Biochemist: How does an antibody grip a largely helical surface where greasy side chains lie among charges of both signs? That is the problem at this site on a PTS EIIA type-2 domain-containing protein from Enterococcus.

The target sequence is: MVKKEIMYQTNFQTKEELFQGVTAFLVDKGFATAEFEAALREREERFPTGLPSEPPAAIPHSDGTYAKEDVIVGILNEQPLEFYQMGTNKSTLLHPRIVFVLLVRDKVTHLDQLQRIIEKAKDHDFLVRLQDASDEGQFTSLIQEEL

The starting Fv is: VH: EVQLVESGGGLIQPGGSLRLSCAASGLKLSDDYLSWVRQAPGKGLEWVSVIRQSGNINYADSVKGRFTISRDNSKNTLYLQMNSLRAEDTAVYYCARYSDDNDSWGQGTLVTVSS VL: DIQMTQSPSSLSASVGDRVTITCQASQDDFSIFNWYQQKPGKAPKLLIYDENKLQTGVPSRFSGSGSGTDFTFTISSLQPEDIATYYCQQQTVSKITFGQGTRLEIK

The two are predicted to dock like this:
Amino acid sequence: MVKKEIMYQTNFQTKEELFQGVTAFLVDKGFATAEFEAALREREERFPTGLPSEPPAAIPHSDGTYAKEDVIVGILNEQPLEFYQMGTNKSTLLHPRIVFVLLVRDKVTHLDQLQRIIEKAKDHDFLVRLQDASDEGQFTSLIQEEL
Amino acid sequence: EVQLVESGGGLIQPGGSLRLSCAASGLKLSDDYLSWVRQAPGKGLEWVSVIRQSGNINYADSVKGRFTISRDNSKNTLYLQMNSLRAEDTAVYYCARYSDDNDSWGQGTLVTVSS
Amino acid sequence: DIQMTQSPSSLSASVGDRVTITCQASQDDFSIFNWYQQKPGKAPKLLIYDENKLQTGVPSRFSGSGSGTDFTFTISSLQPEDIATYYCQQQTVSKITFGQGTRLEIK
Repeated sequence: MVKKEIMYQTNFQTKEELFQGVTAFLVDKGFATAEFEAALREREERFPTGLPSEPPAAIPHSDGTYAKEDVIVGILNEQPLEFYQMGTNKSTLLHPRIVFVLLVRDKVTHLDQLQRIIEKAKDHDFLVRLQDASDEGQFTSLIQEEL
Repeated sequence: EVQLVESGGGLIQPGGSLRLSCAASGLKLSDDYLSWVRQAPGKGLEWVSVIRQSGNINYADSVKGRFTISRDNSKNTLYLQMNSLRAEDTAVYYCARYSDDNDSWGQGTLVTVSS
Repeated sequence: DIQMTQSPSSLSASVGDRVTITCQASQDDFSIFNWYQQKPGKAPKLLIYDENKLQTGVPSRFSGSGSGTDFTFTISSLQPEDIATYYCQQQTVSKITFGQGTRLEIK
């Protein structure tokens, strides 16, 4: 089973700070190695992961090289970050506060989870409820039970 | 031992419908990708549809809107509902499972669409 | 024009020859790339998964390489039992695509 973790109301100023922060979080829990941060940066540069949902989201991911466990981290950042839209060759810039970071060892599971989150991001009501969560408990429940 | 057994093929007129079944044993359908792949006589492999462990579905453009993939986890069975059949749908239909450590295919079931 | 292109469509070689089959696939954010063997009258069989990994029980004379859009399947020393049609396959978030196939025959 893929573990679901959360980071609620983080204060990252850039996506690069988010990659550093989420990697530190995952390393501290024993789920990833430190190289995951650089892998996220490199992958995002080559293949942007912004989703043009309402509200917008992003799904940064890399291959499973640096994963010790299968984890999705649901992040709500206090301010919008800058992510280029997936599949647009950096032609469209999005400003998500919602970020789903995927850390998955196995490519079959990774592809399945990636598709599942992309489809879930089409649920406008779900994303609004995530962004508008009143406290960490509500945000956690939405990620654990509905994502 | 993983086994996939297709059934439900046969001769049908254009415009007709058939439902294919794939009974699985030795795996839970919710654990892996399951797909339908077809092969027209003397031709190559053509992917038809997939349902993933989380329930997400995709279709090949050639069958979208006419075919419906589904699974019944209580019967451990995958289905392909084929409507508005055309001559070009004539093929052996395989049920296939993909996984890093075990790939499995059924023996196929022949669907012939002819007047 | 992002079609998967497999070459050659057919190939004849002698026992002991090195055989190379190529496939050009679409560039995708995340994909799985595989090679399948299909012997006459049989269902396909996975030989190489995730670009270069041998499936359990597959002889080491089979190998895969490549990345991105250009992939190569190699039989280092052709054996009589390798008569088959070979297919590349790419799995993406939205679809699964097979190459057109390469029919391999022994001279």

Structural biologist: Every structure and binding effect here is computed, and none is measured. H: and L: mark the antibody's heavy and light chains, each numbered sequentially, while target residues have no prefix. The target's Val108, Leu111 and Leu114 sit among Asp106, Lys107, Asp112 and Arg116. Each variant is compared with the parent, the best design so far.

Biochemist: What happens with H:Gln53 to Ala, H:Asn56 to Ile and L:Phe30 to Asp?

Structural biologist: H:Gln53 grazes Thr109 and Asp112, H:Asn56 rests on Gln115, and L:Phe30, in CDR-L1, nestles against Lys107, His110, Leu111 and Leu114. Predicted affinity is lower. H:Ile56 adds Glu119, and L:Asp30 bonds with Arg43 and His61 but keeps only Leu114 of the ring's partners. The polar gains probably cannot repay the lost packing.

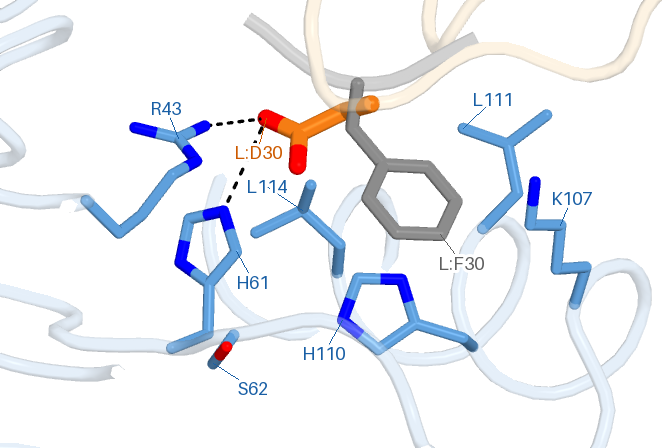
L:Phe30 to Asp near Arg43, His61 and Leu114, with the old side chain gray, the new orange and target residues blue. Each close-up shows one of several predicted models, with close polar atoms joined by dashes; the discussion ignores those that don't recur across predictions.

Biochemist: And H:Tyr33 to Asp, H:Arg52 to Phe, H:Tyr98 to His and L:Asp29 to Gly?

Structural biologist: Both tyrosines contact Val108, H:Arg52 meets Asp112 and Gln115, and L:Asp29 engages Arg43, Phe47 and His61. The variant ranks far lower. No reliable pose emerges, so the cause cannot be localized.

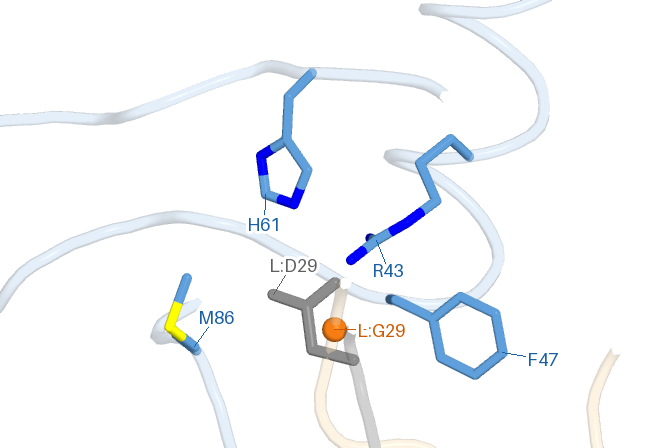
L:Asp29 to Gly, with Arg43, Phe47 and His61.

Biochemist: What about H:Arg52 to Phe with L:Ser31 to Ala and L:Asp50 to Thr?

Structural biologist: The arginine hydrogen-bonds to Gln115, L:Ser31 brushes Lys107, and L:Asp50 forms a salt bridge with that lysine. The calculation disfavors this set. L:Glu51 takes over the bridge, but H:Phe52 only leans on Gln115, and H:Ser54 loses a hydrogen bond to Asp112. A looser CDR-H2 may be the cost.

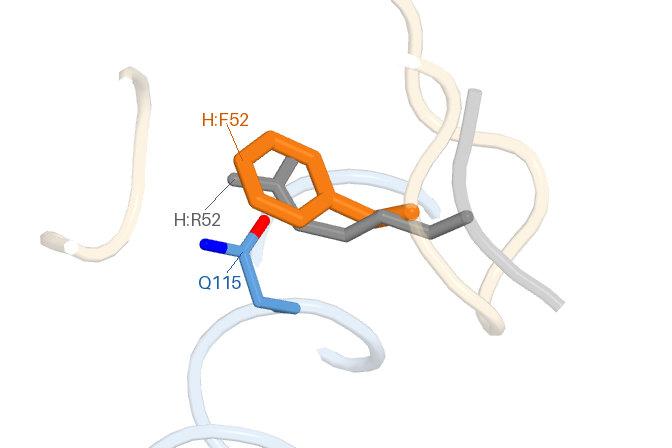
H:Arg52 to Phe beside Gln115, with the old binder laid onto the new pose.

Biochemist: Take H:Asp100 to Gln, L:Asp29 to Glu and L:Gln55 to Ala.

Structural biologist: H:Asp100, in CDR-H3, lies near the like-charged Asp106. L:Asp29 pairs with Arg43, and L:Gln55 has no lasting contact. Predicted affinity is higher, and all three mutations enter the parent. H:Gln100 settles against Asp106 and Val108, while L:Glu29 only skims Arg43. Relief of charge repulsion is the likeliest reason, though it is not isolated.

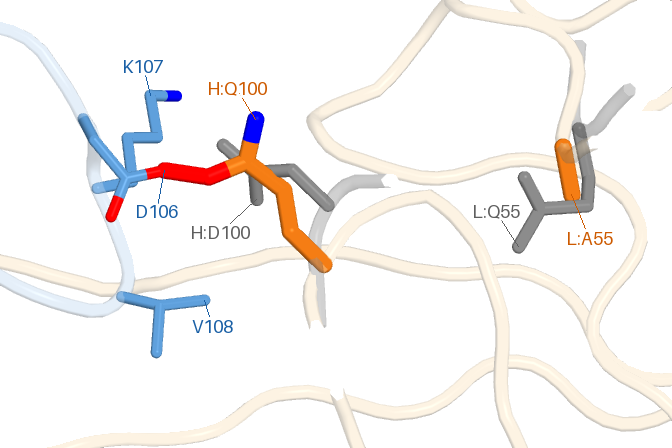
H:Asp100 to Gln and L:Gln55 to Ala, with Asp106, Lys107 and Val108.

Biochemist: How about H:Arg52 to Lys, H:Gln53 to Pro, H:Asn56 to Ile and L:Phe30 to Val?

Structural biologist: In this parent, H:Arg52 touches Leu111, Asp112 and Gln115, H:Gln53 makes a backbone hydrogen bond with Asp112, and H:Asn56 meets Gln115. L:Phe30 now also reaches His61 and Asp63. The set is predicted to diminish binding sharply. H:Pro53 loses the hydrogen bond, and L:Val30 retains only Leu111. Valine is hydrophobic but probably too small to replace the ring.

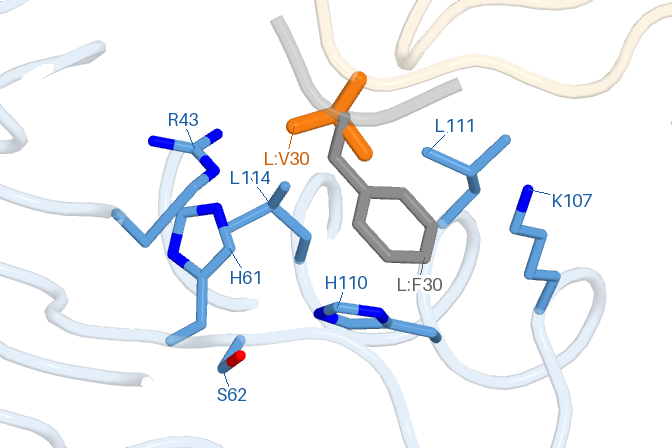
L:Phe30 to Val, with His110, Leu111 and Leu114.

Biochemist: Suppose we take H:Ser54 to Asp, H:Tyr98 to Phe, L:Phe30 to Tyr and L:Thr92 to Trp.

Structural biologist: H:Ser54 hydrogen-bonds to Asp112, H:Tyr98 contacts Val108, L:Phe30 lies over the leucine patch, and L:Thr92 grazes Leu111. This ranks much lower, without a trustworthy pose. A carboxylate facing Asp112 or crowding near Leu111 could be responsible, but both are guesses.

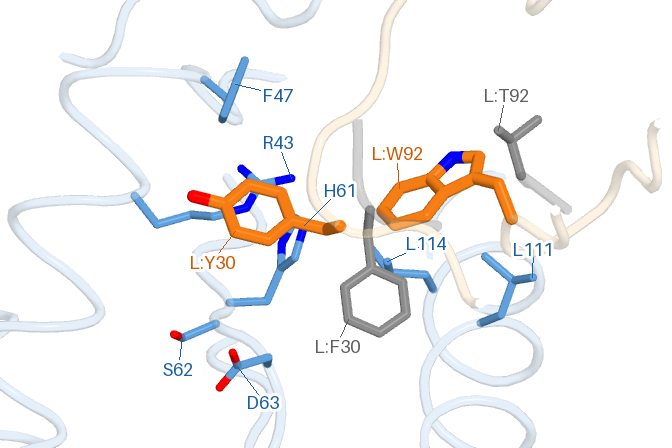
L:Phe30 to Tyr and L:Thr92 to Trp near His61 and Leu111, laid onto the parent's pose.

Biochemist: What of H:Arg52 to Tyr, H:Tyr98 to Leu and L:Gln91 to Leu?

Structural biologist: The arginine spans Leu111, Asp112 and Gln115, the tyrosine touches Val108, and L:Gln91, in CDR-L3, brushes Leu111. Predicted affinity is much lower. H:Tyr52 lies against Val108 and Asp112, and L:Leu91 against Leu111, while H:Leu98 and H:Gln100 let go of Val108. These mixed changes hardly explain so large a drop.

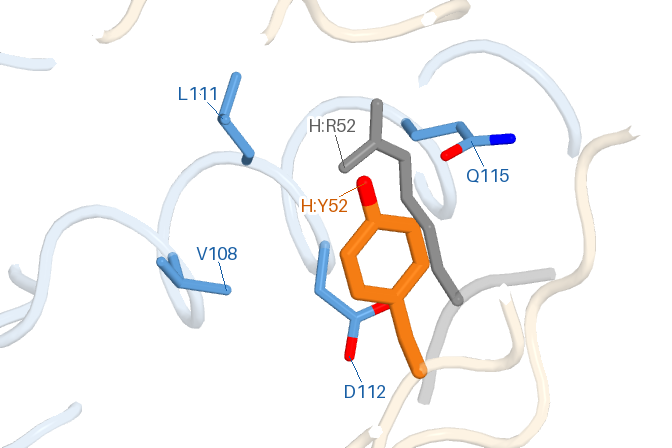
H:Arg52 to Tyr, with Val108, Leu111, Asp112 and Gln115.

Biochemist: And H:Asn56 to Asp, H:Ile57 to Lys and L:Thr92 to Ile?

Structural biologist: H:Asn56 rests on Gln115, which H:Ile57 just reaches, and L:Thr92 skims Leu111. The calculation strongly disfavors the variant and finds no dependable pose. An acid near Asp112 and Glu119 may be repelled.

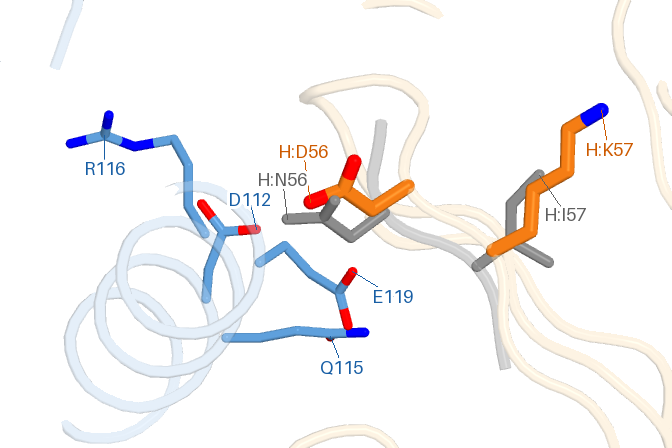
H:Asn56 to Asp and H:Ile57 to Lys near Asp112, Gln115 and Glu119, laid onto the parent's pose.

Biochemist: Consider H:Arg52 to Lys, H:Gln53 to Ala, H:Gln100 to Asp and L:Val93 to Ile.

Structural biologist: The first two contact Asp112, H:Gln100 touches Asp106 and Val108, and L:Val93 meets Leu114 and Gln115. The variant ranks lower. L:Ile93 keeps the same partners, but H:Ala53 loses a backbone hydrogen bond and H:Asp100 again faces Asp106, consistent with repulsion there.

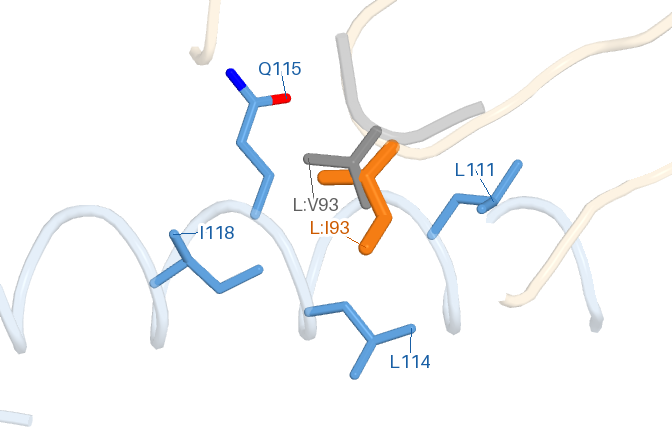
L:Val93 to Ile, with Leu114 and Gln115.

Biochemist: How do H:Arg52 to Leu, H:Gln53 to Glu, H:Ser54 to Arg and L:Asp28 to Arg fare?

Structural biologist: All three CDR-H2 residues engage Asp112, and L:Asp28 leans on Phe47. They are predicted to diminish binding greatly. No credible pose remains, though rewriting the loop plausibly disrupts its hydrogen bonds to Asp112.

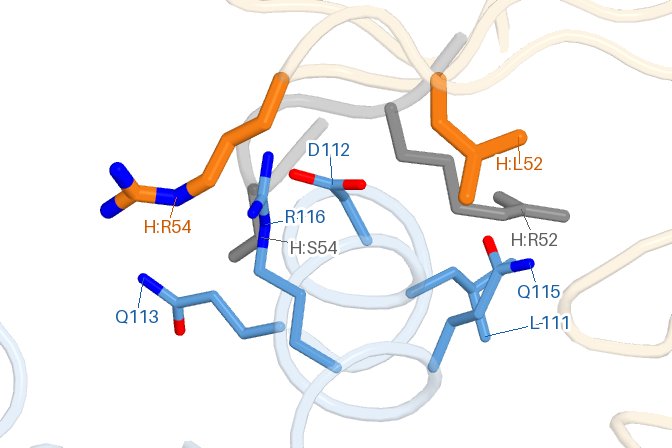
H:Ser54 to Arg and H:Arg52 to Leu, with Asp112, Gln115 and Arg116.

Biochemist: What about H:Tyr33 to Ala, H:Arg52 to Tyr, H:Asn56 to Ile and H:Tyr98 to Leu?

Structural biologist: H:Tyr33 now only grazes Val108, H:Tyr98 presses on it, H:Arg52 spans Leu111, Asp112 and Gln115, and H:Asn56 meets Gln115. The calculation favors this combination, which becomes the parent. H:Tyr52 covers Val108 and Asp112, H:Ile56 contacts Gln115 and Arg116, and L:Glu29 gains Phe47 and a backbone hydrogen bond with Arg43. Three of these mutations appeared in lower-ranking variants, so context matters. Perhaps the small H:Ala33 makes room for the new ring.

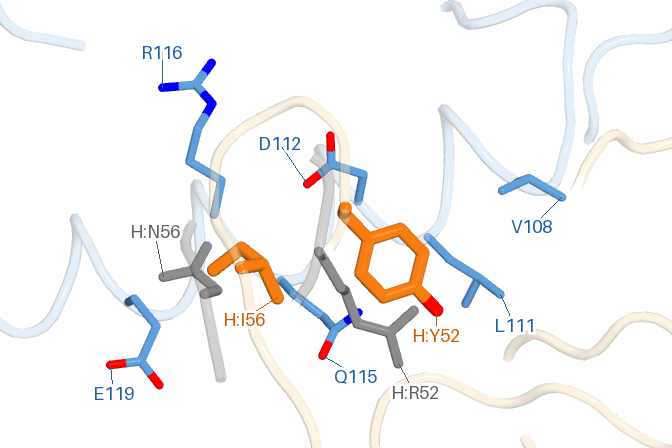
H:Arg52 to Tyr and H:Asn56 to Ile, with Val108, Asp112, Gln115 and Arg116.

Biochemist: And L:Asn52 to Thr, L:Gln91 to Leu and L:Val93 to Ile?

Structural biologist: L:Asn52 makes no persistent contact, while the other two now sit on Leu111, with L:Val93 also bonding through backbone to Gln115. This is predicted to boost binding, and all three carry forward. L:Leu91 stays on Leu111, L:Ile93 moves to Leu114, and L:Phe30 regains Leu114. Better hydrophobic matching is plausible, though both CDR-L3 mutations also occurred in disfavored sets.

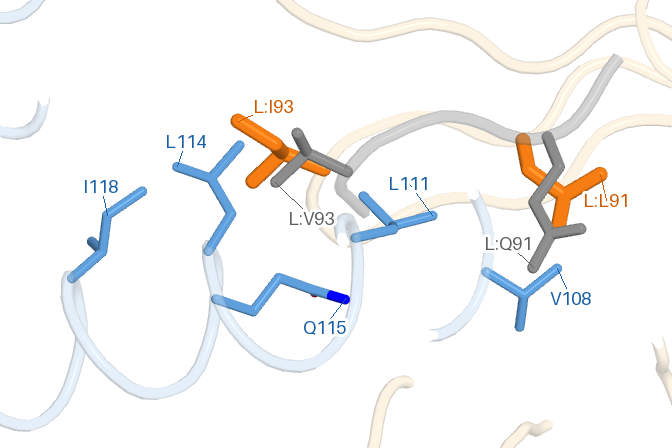
L:Val93 to Ile and L:Gln91 to Leu, with Leu111 and Leu114.

Biochemist: Take H:Ile56 to Arg, L:Glu29 to His, L:Ile32 to Leu and L:Ile93 to Ser.

Structural biologist: H:Ile56 touches Gln115 and Arg116, while L:Glu29 reaches Arg43, Phe47, Met86 and Gly87. L:Ile32 lies on Lys107 and Val108, and L:Ile93 on Leu114. Predicted affinity is far lower. The binder shifts, and although H:Arg56 forms a salt bridge with Asp112, L:His29 keeps only Gly87, and L:Leu32 and L:Ser93 make just glancing contacts. Lost packing probably outweighs the new ion pair.

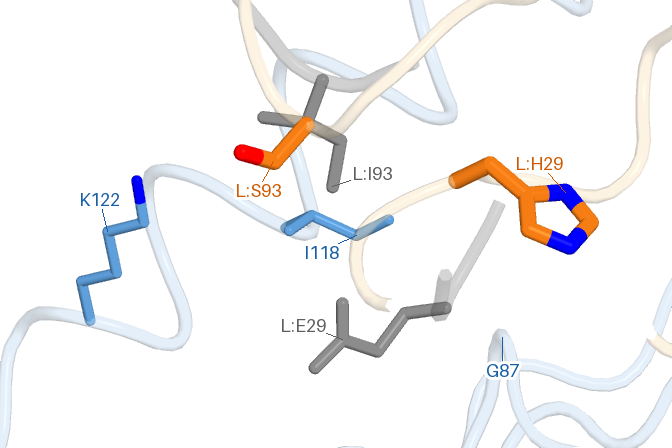
L:Glu29 to His and L:Ile93 to Ser near Gly87, Ile118 and Lys122, with the old binder laid onto the new pose.

Biochemist: What happens with H:Tyr52 to Asn, H:Ile56 to Asp and L:Glu29 to Asp?

Structural biologist: The tyrosine covers Val108 and Asp112, the isoleucine Gln115 and Arg116, and the glutamate stretches from Arg43 to Gly87. The variant ranks far lower, with no convincing pose. That echoes the earlier H:Asp56 variant, although neither isolates the acid.

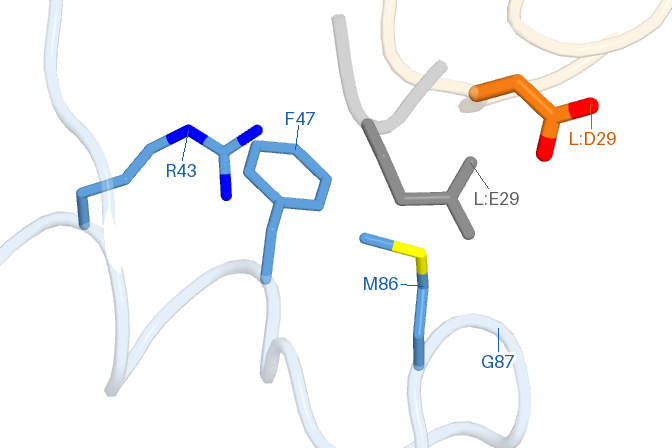
L:Glu29 to Asp near Arg43, Phe47 and Met86, laid onto the parent's pose.

Biochemist: And H:Ile56 to Thr, H:Ser99 to Pro and L:Glu29 to Asp?

Structural biologist: H:Ser99 brushes Val108, and the other two have the contacts just described. The calculation disfavors them. H:Thr56 hydrogen-bonds to Asp112 but leaves Arg116, and L:Asp29 gains a salt bridge with Arg43 but leaves Phe47 and Gly87. Shorter side chains may sacrifice useful surface contact.

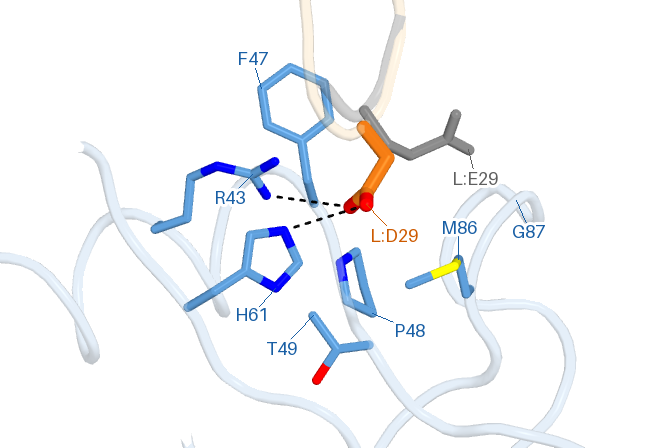
L:Glu29 to Asp, with Arg43, Phe47, His61 and Gly87.

Biochemist: How about H:Tyr52 to Lys, H:Gln53 to Ala, L:Phe30 to Asp and L:Thr92 to Ser?

Structural biologist: H:Tyr52 rests on Val108 and Asp112, H:Gln53 skims Thr109 and Asp112, L:Phe30 meets Lys107, His110 and both leucines, and L:Thr92 grazes Leu111. Predicted affinity is much lower. H:Lys52 pairs with Asp112 and L:Asp30 with Arg43, but they abandon Val108 and Leu111, respectively. Salt bridges seem poor substitutes for these rings.

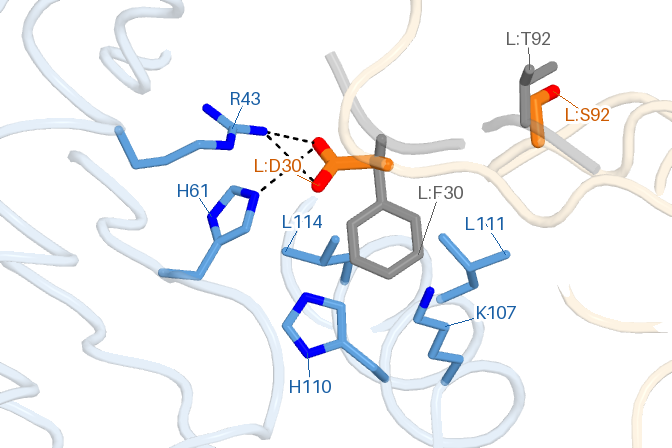
L:Phe30 to Asp and L:Thr92 to Ser, with Arg43, His61, Leu111 and Leu114.

Biochemist: Which design ranks highest overall?

Structural biologist: The current parent ranks far above the start, with a confidently predicted interface. Its new residues are H:Ala33, H:Tyr52, H:Ile56, H:Leu98, H:Gln100, L:Glu29, L:Thr52, L:Ala55, L:Leu91 and L:Ile93.

Its sequence is: VH: EVQLVESGGGLIQPGGSLRLSCAASGLKLSDDALSWVRQAPGKGLEWVSVIYQSGIINYADSVKGRFTISRDNSKNTLYLQMNSLRAEDTAVYYCARLSQDNDSWGQGTLVTVSS VL: DIQMTQSPSSLSASVGDRVTITCQASQDEFSIFNWYQQKPGKAPKLLIYDETKLATGVPSRFSGSGSGTDFTFTISSLQPEDIATYYCQQLTISKITFGQGTRLEIK

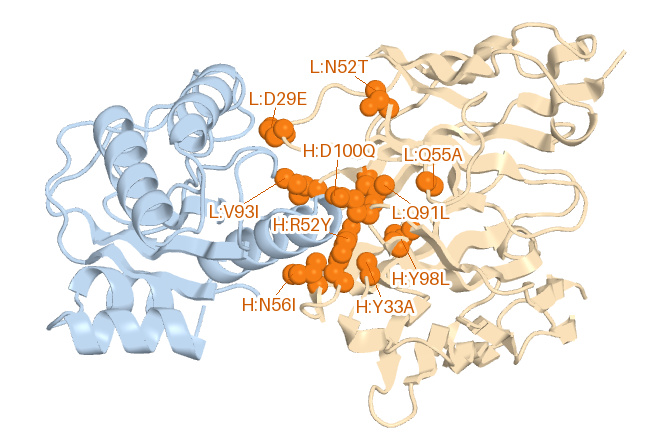
The final complex, with the target pale blue, the binder pale orange and side chains that differ from the start as orange spheres.

Biochemist: So what does this target want from a binder?

Structural biologist: The predictions favor hydrophobic cover for Val108, Leu111 and Leu114, supplied by the rings of L:Phe30 and H:Tyr52 and the aliphatic L:Ile32, L:Leu91 and L:Ile93. H:Tyr52 is favored only in company with H:Ala33 and H:Ile56, the latter lying on Gln115 and Arg116. Around this core, they favor a small hydrogen-bonding H:Ser54 at Asp112, neutral H:Gln100 at Asp106, acidic L:Asp50 at Lys107, and the longer L:Glu29 reaching Phe47 and Met86, with H:Asn58 and L:Ser94 bonding to Gln115.

Since mutations always come in groups, individual preferences remain inferences. The pattern argues against replacing L:Phe30, placing acids at H:54, H:56 or H:100, and giving up packing to gain a salt bridge.